# Reshaping an antibody Fv against a Burkholderia cepacia lytic transglycosylase

The target, a lytic transglycosylase from Burkholderia cepacia: MMGGEPPVVPPNFPVLACVVQAAHQNDIPLALLLAIGKQEGGRVGMRKPNTDGSTDNGPMQINNRAWGARLSTYGITMDMVADDPCVNVHTAAFILRTEINSAGGNVWFGVGHYHSRTPWRANQYMQLVWKRYQPIVEELERLGYRD

The starting Fv: VH: QVQLVQSGAEVKKPGSSVKVSCKASGGAFALAAISWVRQAPGQGLEWMGWINHIIVAENYAQKFQGRVIITADESSNTAYMELNSLKSEDTAVYYCAKIVVHSTNPNGTSSTLTLDIWGQGTMVTVSS VL: DIVLTQTPLSLPVSLGDQASISCRSSQSLLHSNGNTNLHWYLQKPGQSPKLLIYKVSERASGVPDRFSGSGSGTDFTLKISRVEAEDLGVYFCSQTDGKSVSTFGAGTKLELK

Modelled complex:
């Protein structure tokens, strides 16, 4: 733990060490991953139903319809995603990197696509995450985090 | 099909370390998720930990936390398990096993993970 | 921590007998989504373990139908309708939790009388 006091994380969010590692391993700014976590507002064990019969799972609210089949080929079940906080955040960071790469390296398009491929929903999501991102960047700098 | 081939038997002194290799062959994502399990002579199976090198995640059994390091080298398609500060009770056969997800429907809502593909095992003997 | 208790630890049989092996979990393995991640492995002498049954009752590929699994909650059973020589070895029940942690029972040795 750097700096003495940890960054603010949502309740029931994965332990900070896992978030830092997931961000580093996927070349995602730590502040961005934390901002998405705050915006999603999920918790360990959460299986939030959607109208199409899919669920949003765990702290980072990963959708099983969008990702379940692909994650299966990587040896990851949706129960792991919902119930294991570190698997959840590592999976979310991997998904975000995948969406950024699919957007030609455009980080904020990737952030929007994490939530929805519908342009107005993606744009709204980007703006909500941006609002959370700015204070988190300032807090991390105060605590001595450089990513 | 996927095959896992482990490094050969080792004899170690107490206090030393051992690093066992597990080379995967036979398909895309052969090394994606690997678990390590050991079996002391005449005893049952004991899970040690796992690595998923696609999402870059790992977890270790509490008993081994701080003594075991599980890694993977993508370029050689090889996973490793290193056990430090060896004691005589660490004498065992060490297995790598590929984690495979089984599902009874295409939505993944009835998925489970199993250890479906195992290496041949590596005997590690710790004696003074 | 989940503990799996197998009984018996040793099961002497004659070829052609029916065999029954019990696995009891210290906690219910029934997930709120209806899944039960209880599996059975067979380790033949001198070999690595092999998956036999997954999710209580689903036979792995190539497993003969003389093997069947059943149970729910905390109590699970593996049955072999007619034991063959190739069935001898140690049977382990196992569970996996949502954190990918695997737990094994102590094993039941199926052996000739």
């Amino acid at each position: 733990m750097m700096g003495g006091e940890p960054p603010v994380v949502p309740p029931n969010f994965p332990v900070l060490a896992c978030v830092v590692q997931a961000a580093h391993q996927n070349d995602i700014p730590l502040a961005l991953l934390l901002a998405i976590g705050k915006q999603e507002g999920g918790r360990v064990g959460m299986r939030k139903p959607n109208t199409d019969g899919s669920t949003d799972n765990g702290p980072m609210q990963i959708n099983n319809r969008a990702w379940g089949a692909r994650l299966s080929t990587y040896g990851i079940t949706m129960d792991m995603v919902a119930d294991d906080p570190c698997v959840n955040v590592h999976t979310a960071a991997f998904i975000l990197r995948t969406e950024i790469n699919s957007a030609g390296g455009n980080v904020w398009f990737g952030v929007g696509h994490y939530h929805s491929r519908t342009p107005w929903r993606a744009n709204q999501y980007m703006q909500l995450v941006w609002k959370r991102y700015q204070p988190i960047v300032e807090e991390l700098e105060r605590l001595g985090y450089r990513d | 099909q996927v095959q896992l081939v482990q490094s050969g038997a080792e004899v170690k002194k107490p206090g030393s370390s051992v690093k066992v290799s597990c080379k995967a062959s036979g398909g895309a994502f052969a090394l994606a998720a690997i678990s390590w399990v050991r079996q002391a002579p005449g005893q049952g199976l004991e899970w040690m930990g796992w690595i998923n090198h696609i999402i870059v995640a790992e977890n270790y059994a509490q008993k081994f936390q701080g003594r075991v390091i599980i890694t993977a080298d993508e370029s050689s398609n090889t996973a490793y398990m290193e056990l430090n500060s060896l004691k005589s009770e660490d004498t065992a056969v060490y297995y790598c096993a590929k984690i495979v997800v089984h599902s009874t429907n295409p939505n993944g809502t009835s998925s489970t993970l199993t250890l479906d593909i195992w290496g041949q095992g590596t005997m590690v003997t710790v004696s003074s | 921590d989940i503990v799996l208790t197998q009984t018996p630890l040793s099961l002497p049989v004659s070829l052609g007998d029916q065999a029954s092996i019990s696995c009891r979990s210290s906690q219910s393995l029934l997930h709120s989504n209806g899944n039960t991640n209880l599996h059975w492995y067979l380790q033949k002498p001198g070999q690595s373990p092999k998956l036999l049954i997954y999710k209580v009752s689903e036979r792995a590929s190539g497993v003969p139908d003389r093997f069947s699994g059943s149970g729910s909650g905390t109590d699970f059973t593996l049955k072999i309708s007619r034991v063959e020589a190739e069935d001898l070895g140690v049977y382990f029940c196992s569970q996996t939790d949502g954190k990918s942690v695997s737990t094994f029972g102590a094993g039941t040795k199926l052996e000739l009388k």

The site is largely helical. CDR-H2 lies against a mostly hydrophobic patch formed by Y74, I76, V87, H90 and F94, with Q25 at its edge. CDR-H3 crosses the stretch from S72 to M80, and CDR-L1 meets the charged R47, D79 and D83.

Numbering is sequential along each chain. Binder residues are labelled VH or VL, and unlabelled residues belong to the target. All structures and outcomes here are computed predictions, with no binding measured. Each round modifies the incumbent, the best design so far, and is compared with it.

## Round 1: VH N to Y at position 52, VL G to S at position 98

The pair brings a large predicted loss and is dropped. In the incumbent, VH N52 hydrogen bonds to the Y74 backbone and rests against I76, while VL G98 skirts the acidic patch. The variant cannot be placed reliably on the target, so its contacts offer no explanation.

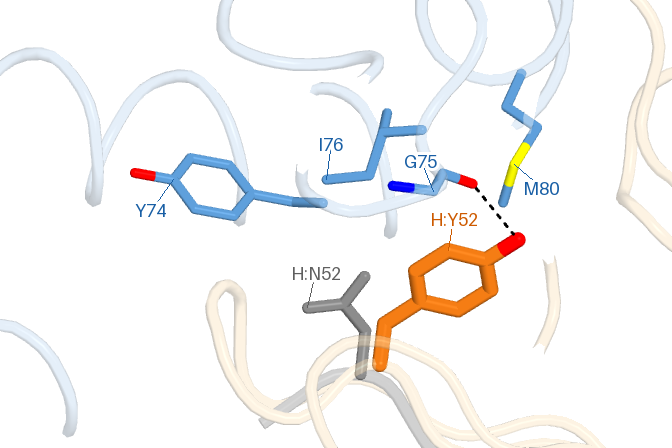
VH N to Y at position 52 near Y74, I76 and M80, with the old side chain gray, the new one orange and target residues blue. Dashes in these pictures mark polar contacts in a single prediction; only those that persist from model to model count as bonds in the text.

## Round 2: VH V to R at position 56, VL H to R at position 31

The modelled interface improves greatly, and both substitutions are kept. VH R56 retains the valine's contacts with Q25 and H90 and adds a hydrogen bond to the Q25 backbone. VL H31 hydrogen bonded to R47 and D83, whereas the arginine forms salt bridges with D79 and D83. These plausibly offset its nearness to the positive R47, though either substitution could supply the gain.

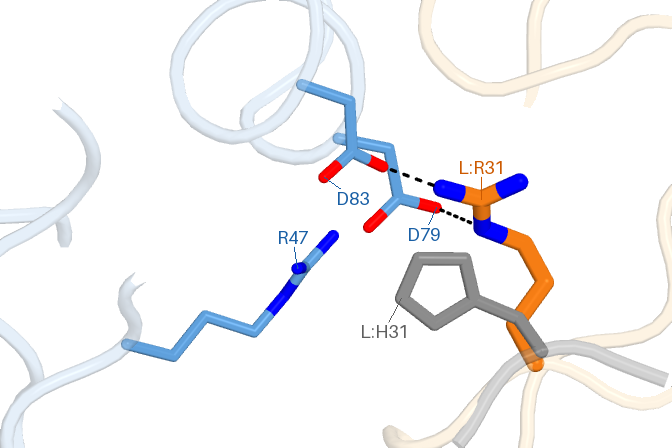
VL H to R at position 31, with R47, D79 and D83.

## Round 3: VH R to M at position 56, VL G to N at position 98

A predicted loss follows, and the incumbent stays. Methionine lies against Q25 and N26 but lacks a side-chain donor for the Q25 backbone. VL N98 reaches D79 and hydrogen bonds to D83, while VL S100 loses M80. Either forfeited contact might account for the decline.

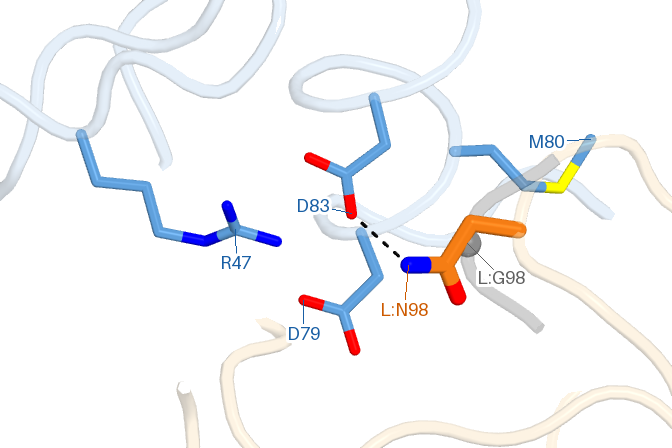
VL G to N at position 98, with R47, D79, M80 and D83.

## Round 4: VH A to I at position 32, VH N to L at position 52

The modelled interface deteriorates sharply, so neither is retained. VH I32 touches Y74, as alanine did. VH L52 trades the Y74 backbone hydrogen bond and the I76 contact for contact with M80. Leaving a backbone polar group without its partner is a likely cost, although the added bulk at VH 32 may contribute.

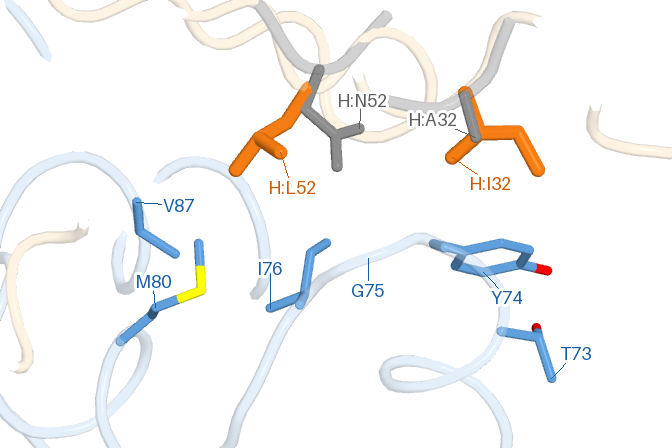
VH A to I at position 32 and N to L at position 52, with Y74, I76 and M80.

## Round 5: VH F to S at position 29, VH G to Y at position 108

Together these give a predicted gain and become the incumbent. In CDR-H1, serine gives up the phenylalanine's contact with Y74. In CDR-H3, where glycine only grazed M78, tyrosine lies across helical G68, A69 and S72, and the neighbouring VH N107 gains a backbone hydrogen bond to N64. Small residues leave room for a ring, but this round cannot apportion the credit.

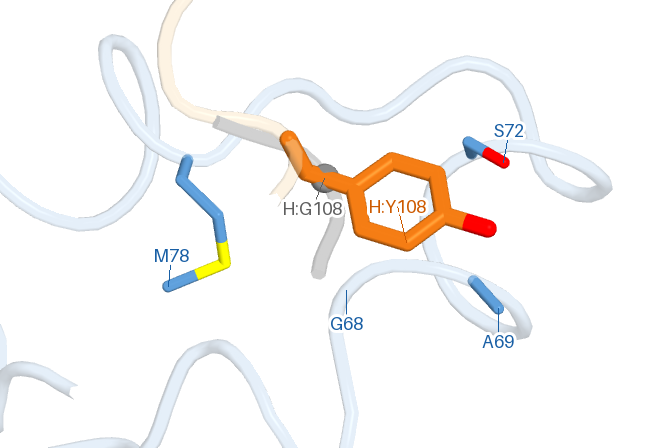
VH G to Y at position 108, with G68, A69, S72 and M78.

## Round 6: VH A to L at position 57

The modelled interface improves, and the leucine is carried forward. Alanine reached only H90, while leucine also covers C86 and V87. The benefit probably comes from burying more nonpolar surface on this helix.

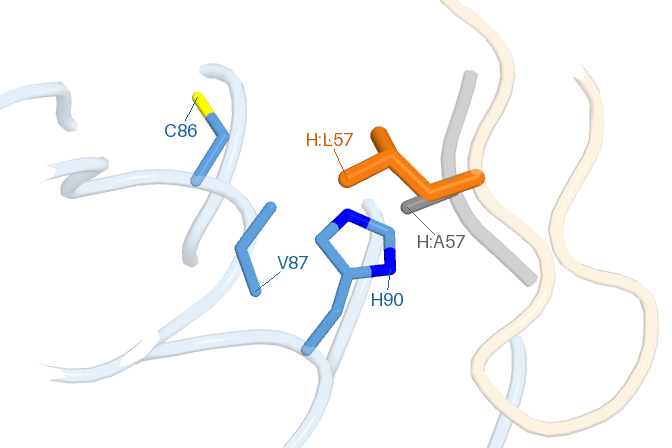
VH A to L at position 57, with C86, V87 and H90.

## Round 7: VL G to P at position 98, VL K to R at position 99

The prediction is essentially unchanged, and the incumbent stands. Proline brings CDR-L3 against D79 and D83, arginine touches D84 as lysine did, and VL S100 loses M80. Neither new side chain forms a salt bridge or hydrogen bond with these acids.

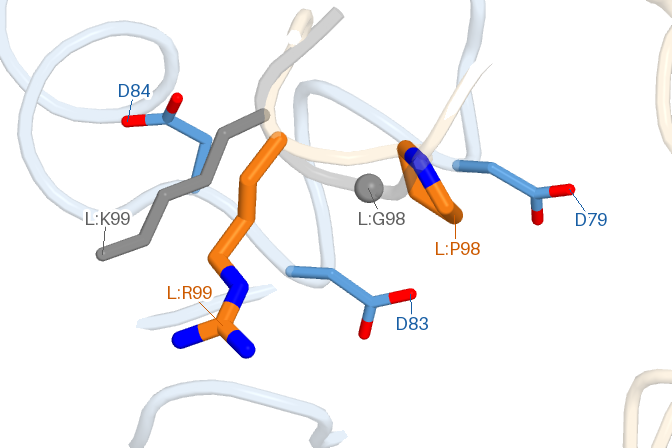
VL G to P at position 98 and K to R at position 99, with D79, D83 and D84.

## Round 8: VH T to L at position 109

This makes no appreciable predicted difference and is set aside. Leucine rests against N64, which threonine only brushed, but a polar amide presumably offers little hydrophobic reward.

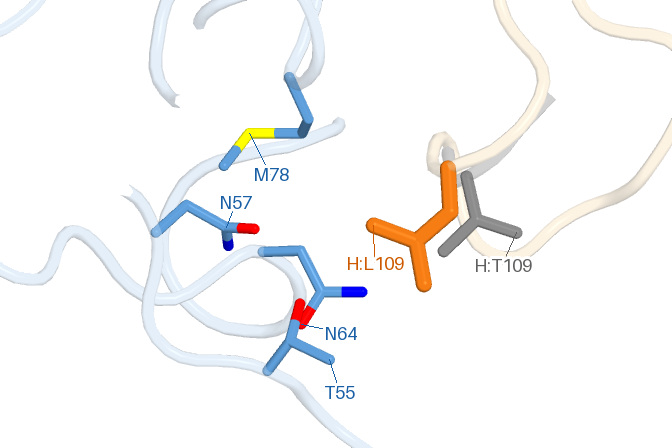
VH T to L at position 109, with T55, N57, N64 and M78.

## Round 9: VH S to L at position 111, VL G to H at position 98

The result is a predicted loss, and both are discarded. VH L111 touches T77 just as serine did, and VL H98 reaches D83. Meanwhile VH Y108 loses S72 and VL S100 loses M80, suggesting that the larger side chains unsettle their neighbours.

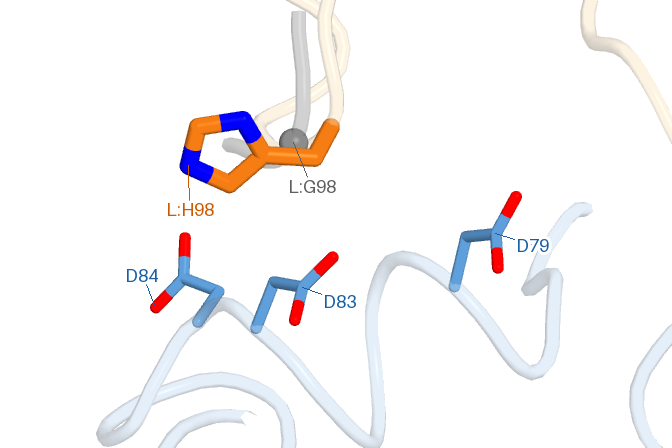
VL G to H at position 98, with D79, D83 and D84.

## Round 10: VH Y to G at position 108

Restoring glycine leaves the modelled interface about as good, and the incumbent keeps its tyrosine. The contacts with G68, A69 and S72 vanish at no evident cost. That hints that VH S29 mattered in round 5, although VH L57 has since changed the background.

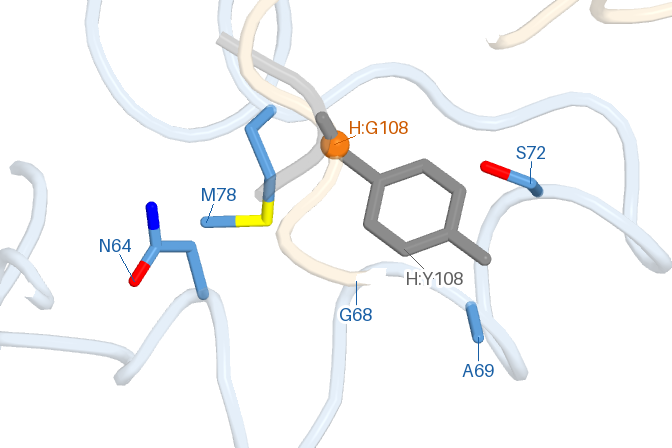
VH Y to G at position 108, with G68, A69, S72 and M78.

## Round 11: VL S to V at position 32, VL N to T at position 35

Neither gain nor loss is predicted, so the pair is not adopted. VL 32 remains at the fringe of R47, and threonine loses the hydrogen bond that VL N35 made to D79. With VL R31 and VL N33 also serving D79, that bond may be redundant.

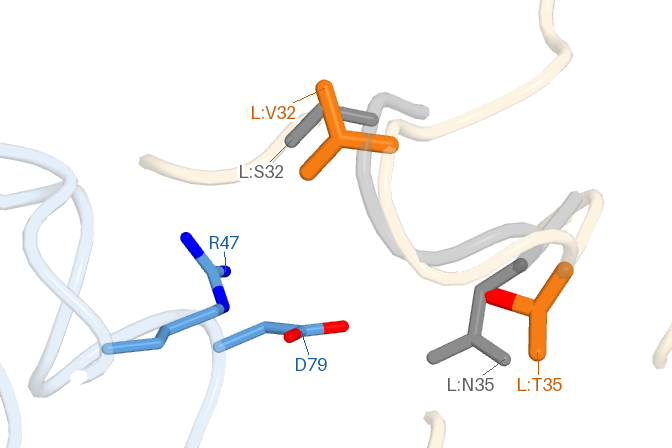
VL S to V at position 32 and N to T at position 35, with R47 and D79.

## Round 12: VH I to G at position 99, VL R to H at position 31

The modelled interface holds level, and the incumbent remains. Histidine replaces the salt bridges with a hydrogen bond to D83 and removes the charge opposition with R47. Glycine loses a marginal touch on G75, which VH A33 and VH L113 now contact. VH W50 takes over M80 from VH L113, and VH R56 loses its Q25 hydrogen bond. Amid this rearrangement, VL R31 appears replaceable, though compensation is possible.

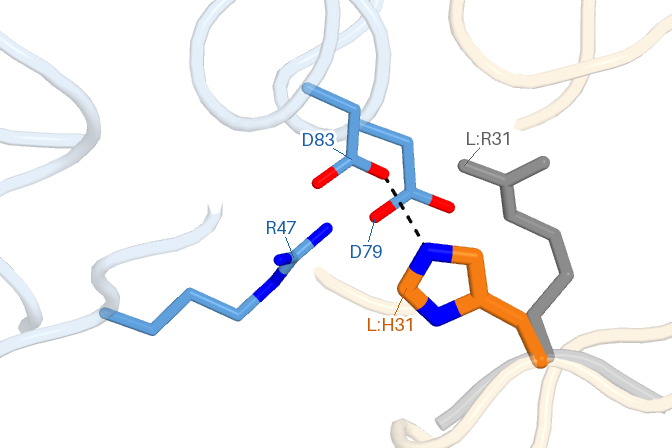
VL R to H at position 31, with R47, D79 and D83.

## Round 13: VH N to I at position 52, VH R to I at position 56

Here the modelled interface deteriorates badly, and the pair is rejected. The isoleucines keep contact with I76 and Q25 respectively, but neither side chain can hydrogen bond to the target backbone. Every replacement of VH N52 has accompanied a large loss, which implicates it, though always alongside another substitution.

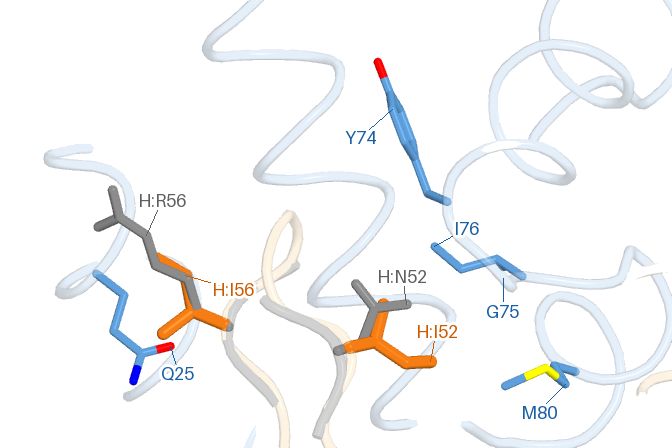
VH N to I at position 52 and R to I at position 56, with Q25, Y74 and I76.

## Round 14: VH S to N at position 29

The prediction scarcely moves, so serine stays. Asparagine restores contact with Y74, which serine hardly reaches. Touching that ring from this position seems to earn little.

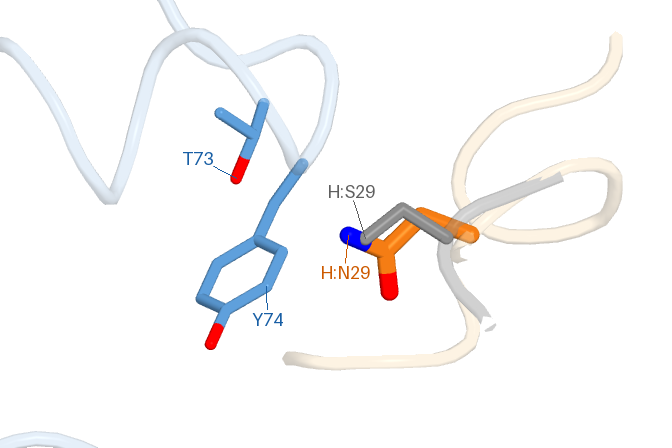
VH S to N at position 29, with T73 and Y74.

## Round 15: VH S to L at position 111

On its own, this substitution gives a predicted loss and is dropped. The T77 contact persists and VH W50 gains M80, but VH V101 loses I76, VH Y108 loses S72 and VL N35 loses its bond to D79. Leucine seems too bulky here, and could by itself explain round 9.

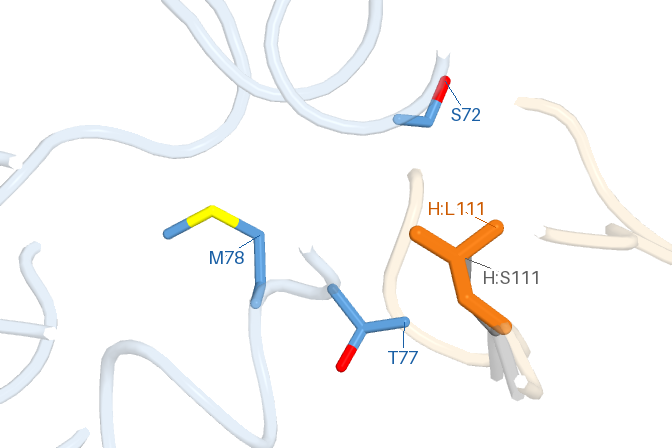
VH S to L at position 111, with S72, T77 and M78.

## Round 16: VL N to S at position 33

The modelled interface is no better or worse, leaving asparagine in place. Serine preserves the hydrogen bond to D79. VL S32 gains a bond to R47 and VL S100 swaps M80 for a bond to D84, while VL R31 loses its D79 salt bridge. This polar network apparently has comparable alternatives.

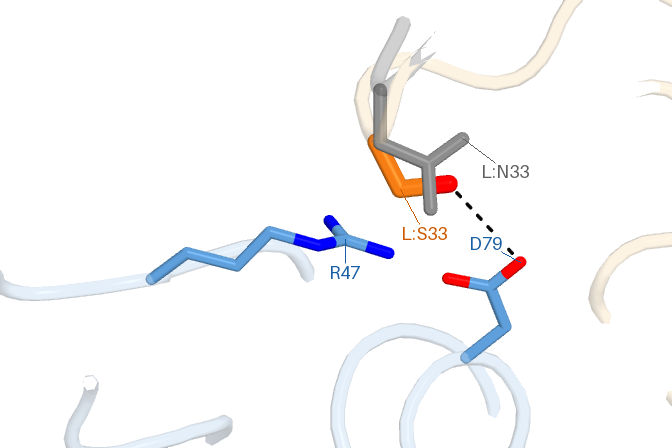
VL N to S at position 33, with R47 and D79.

## Round 17: VH I to V at position 55, VL S to N at position 100

A predicted loss rules out this pair. Valine keeps I76, H90, T91 and F94, along with the backbone hydrogen bond to H90, but no longer reaches V87. VL N100 touches M80 as serine did. A less completely filled hydrophobic patch is a reasonable explanation, though the VL substitution may share responsibility.

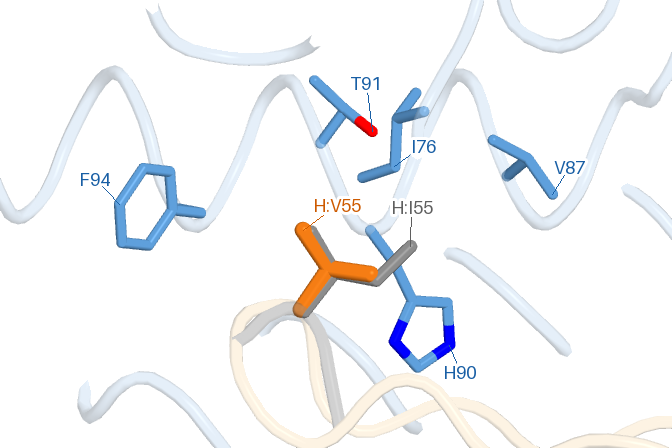
VH I to V at position 55, with I76, V87, H90, T91 and F94.

## The resulting design and what the target asks for

The best design is the incumbent from round 6, a large predicted gain over the start with a confidently modelled interface. It carries VH S29, VH R56, VH L57, VH Y108 and VL R31.

Its sequence: VH: QVQLVQSGAEVKKPGSSVKVSCKASGGASALAAISWVRQAPGQGLEWMGWINHIIRLENYAQKFQGRVIITADESSNTAYMELNSLKSEDTAVYYCAKIVVHSTNPNYTSSTLTLDIWGQGTMVTVSS VL: DIVLTQTPLSLPVSLGDQASISCRSSQSLLRSNGNTNLHWYLQKPGQSPKLLIYKVSERASGVPDRFSGSGSGTDFTLKISRVEAEDLGVYFCSQTDGKSVSTFGAGTKLELK

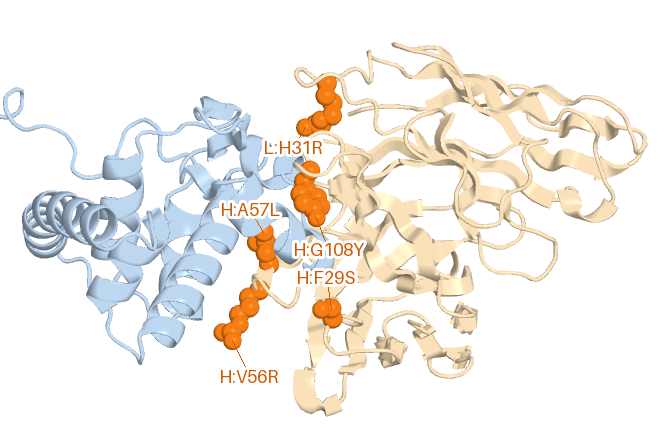
The final complex, with the target pale blue, the binder pale orange and side chains that differ from the start as orange spheres.

The predictions favor an interface built on CDR-H2. Aliphatic side chains at VH 54, 55 and 57 cover the patch formed by Y74, I76, C86, V87, H90 and F94, with VH L57 the only gain traced to a single substitution. Alongside them, the models prefer asparagine at VH 52 and arginine at VH 56, which can bond to the backbones of Y74 and Q25. Hydrophobic replacements at either position appear only in designs that fare worse.

In CDR-L1, the predictions favor hydrogen bond donors or a positive charge facing D79 and D83, with latitude in their arrangement. VH 111 is best kept small beside T77, and no variant enlarging VL G98 brings a gain. Extra contact from VH 29, 108 or 109 shows no predicted benefit by itself.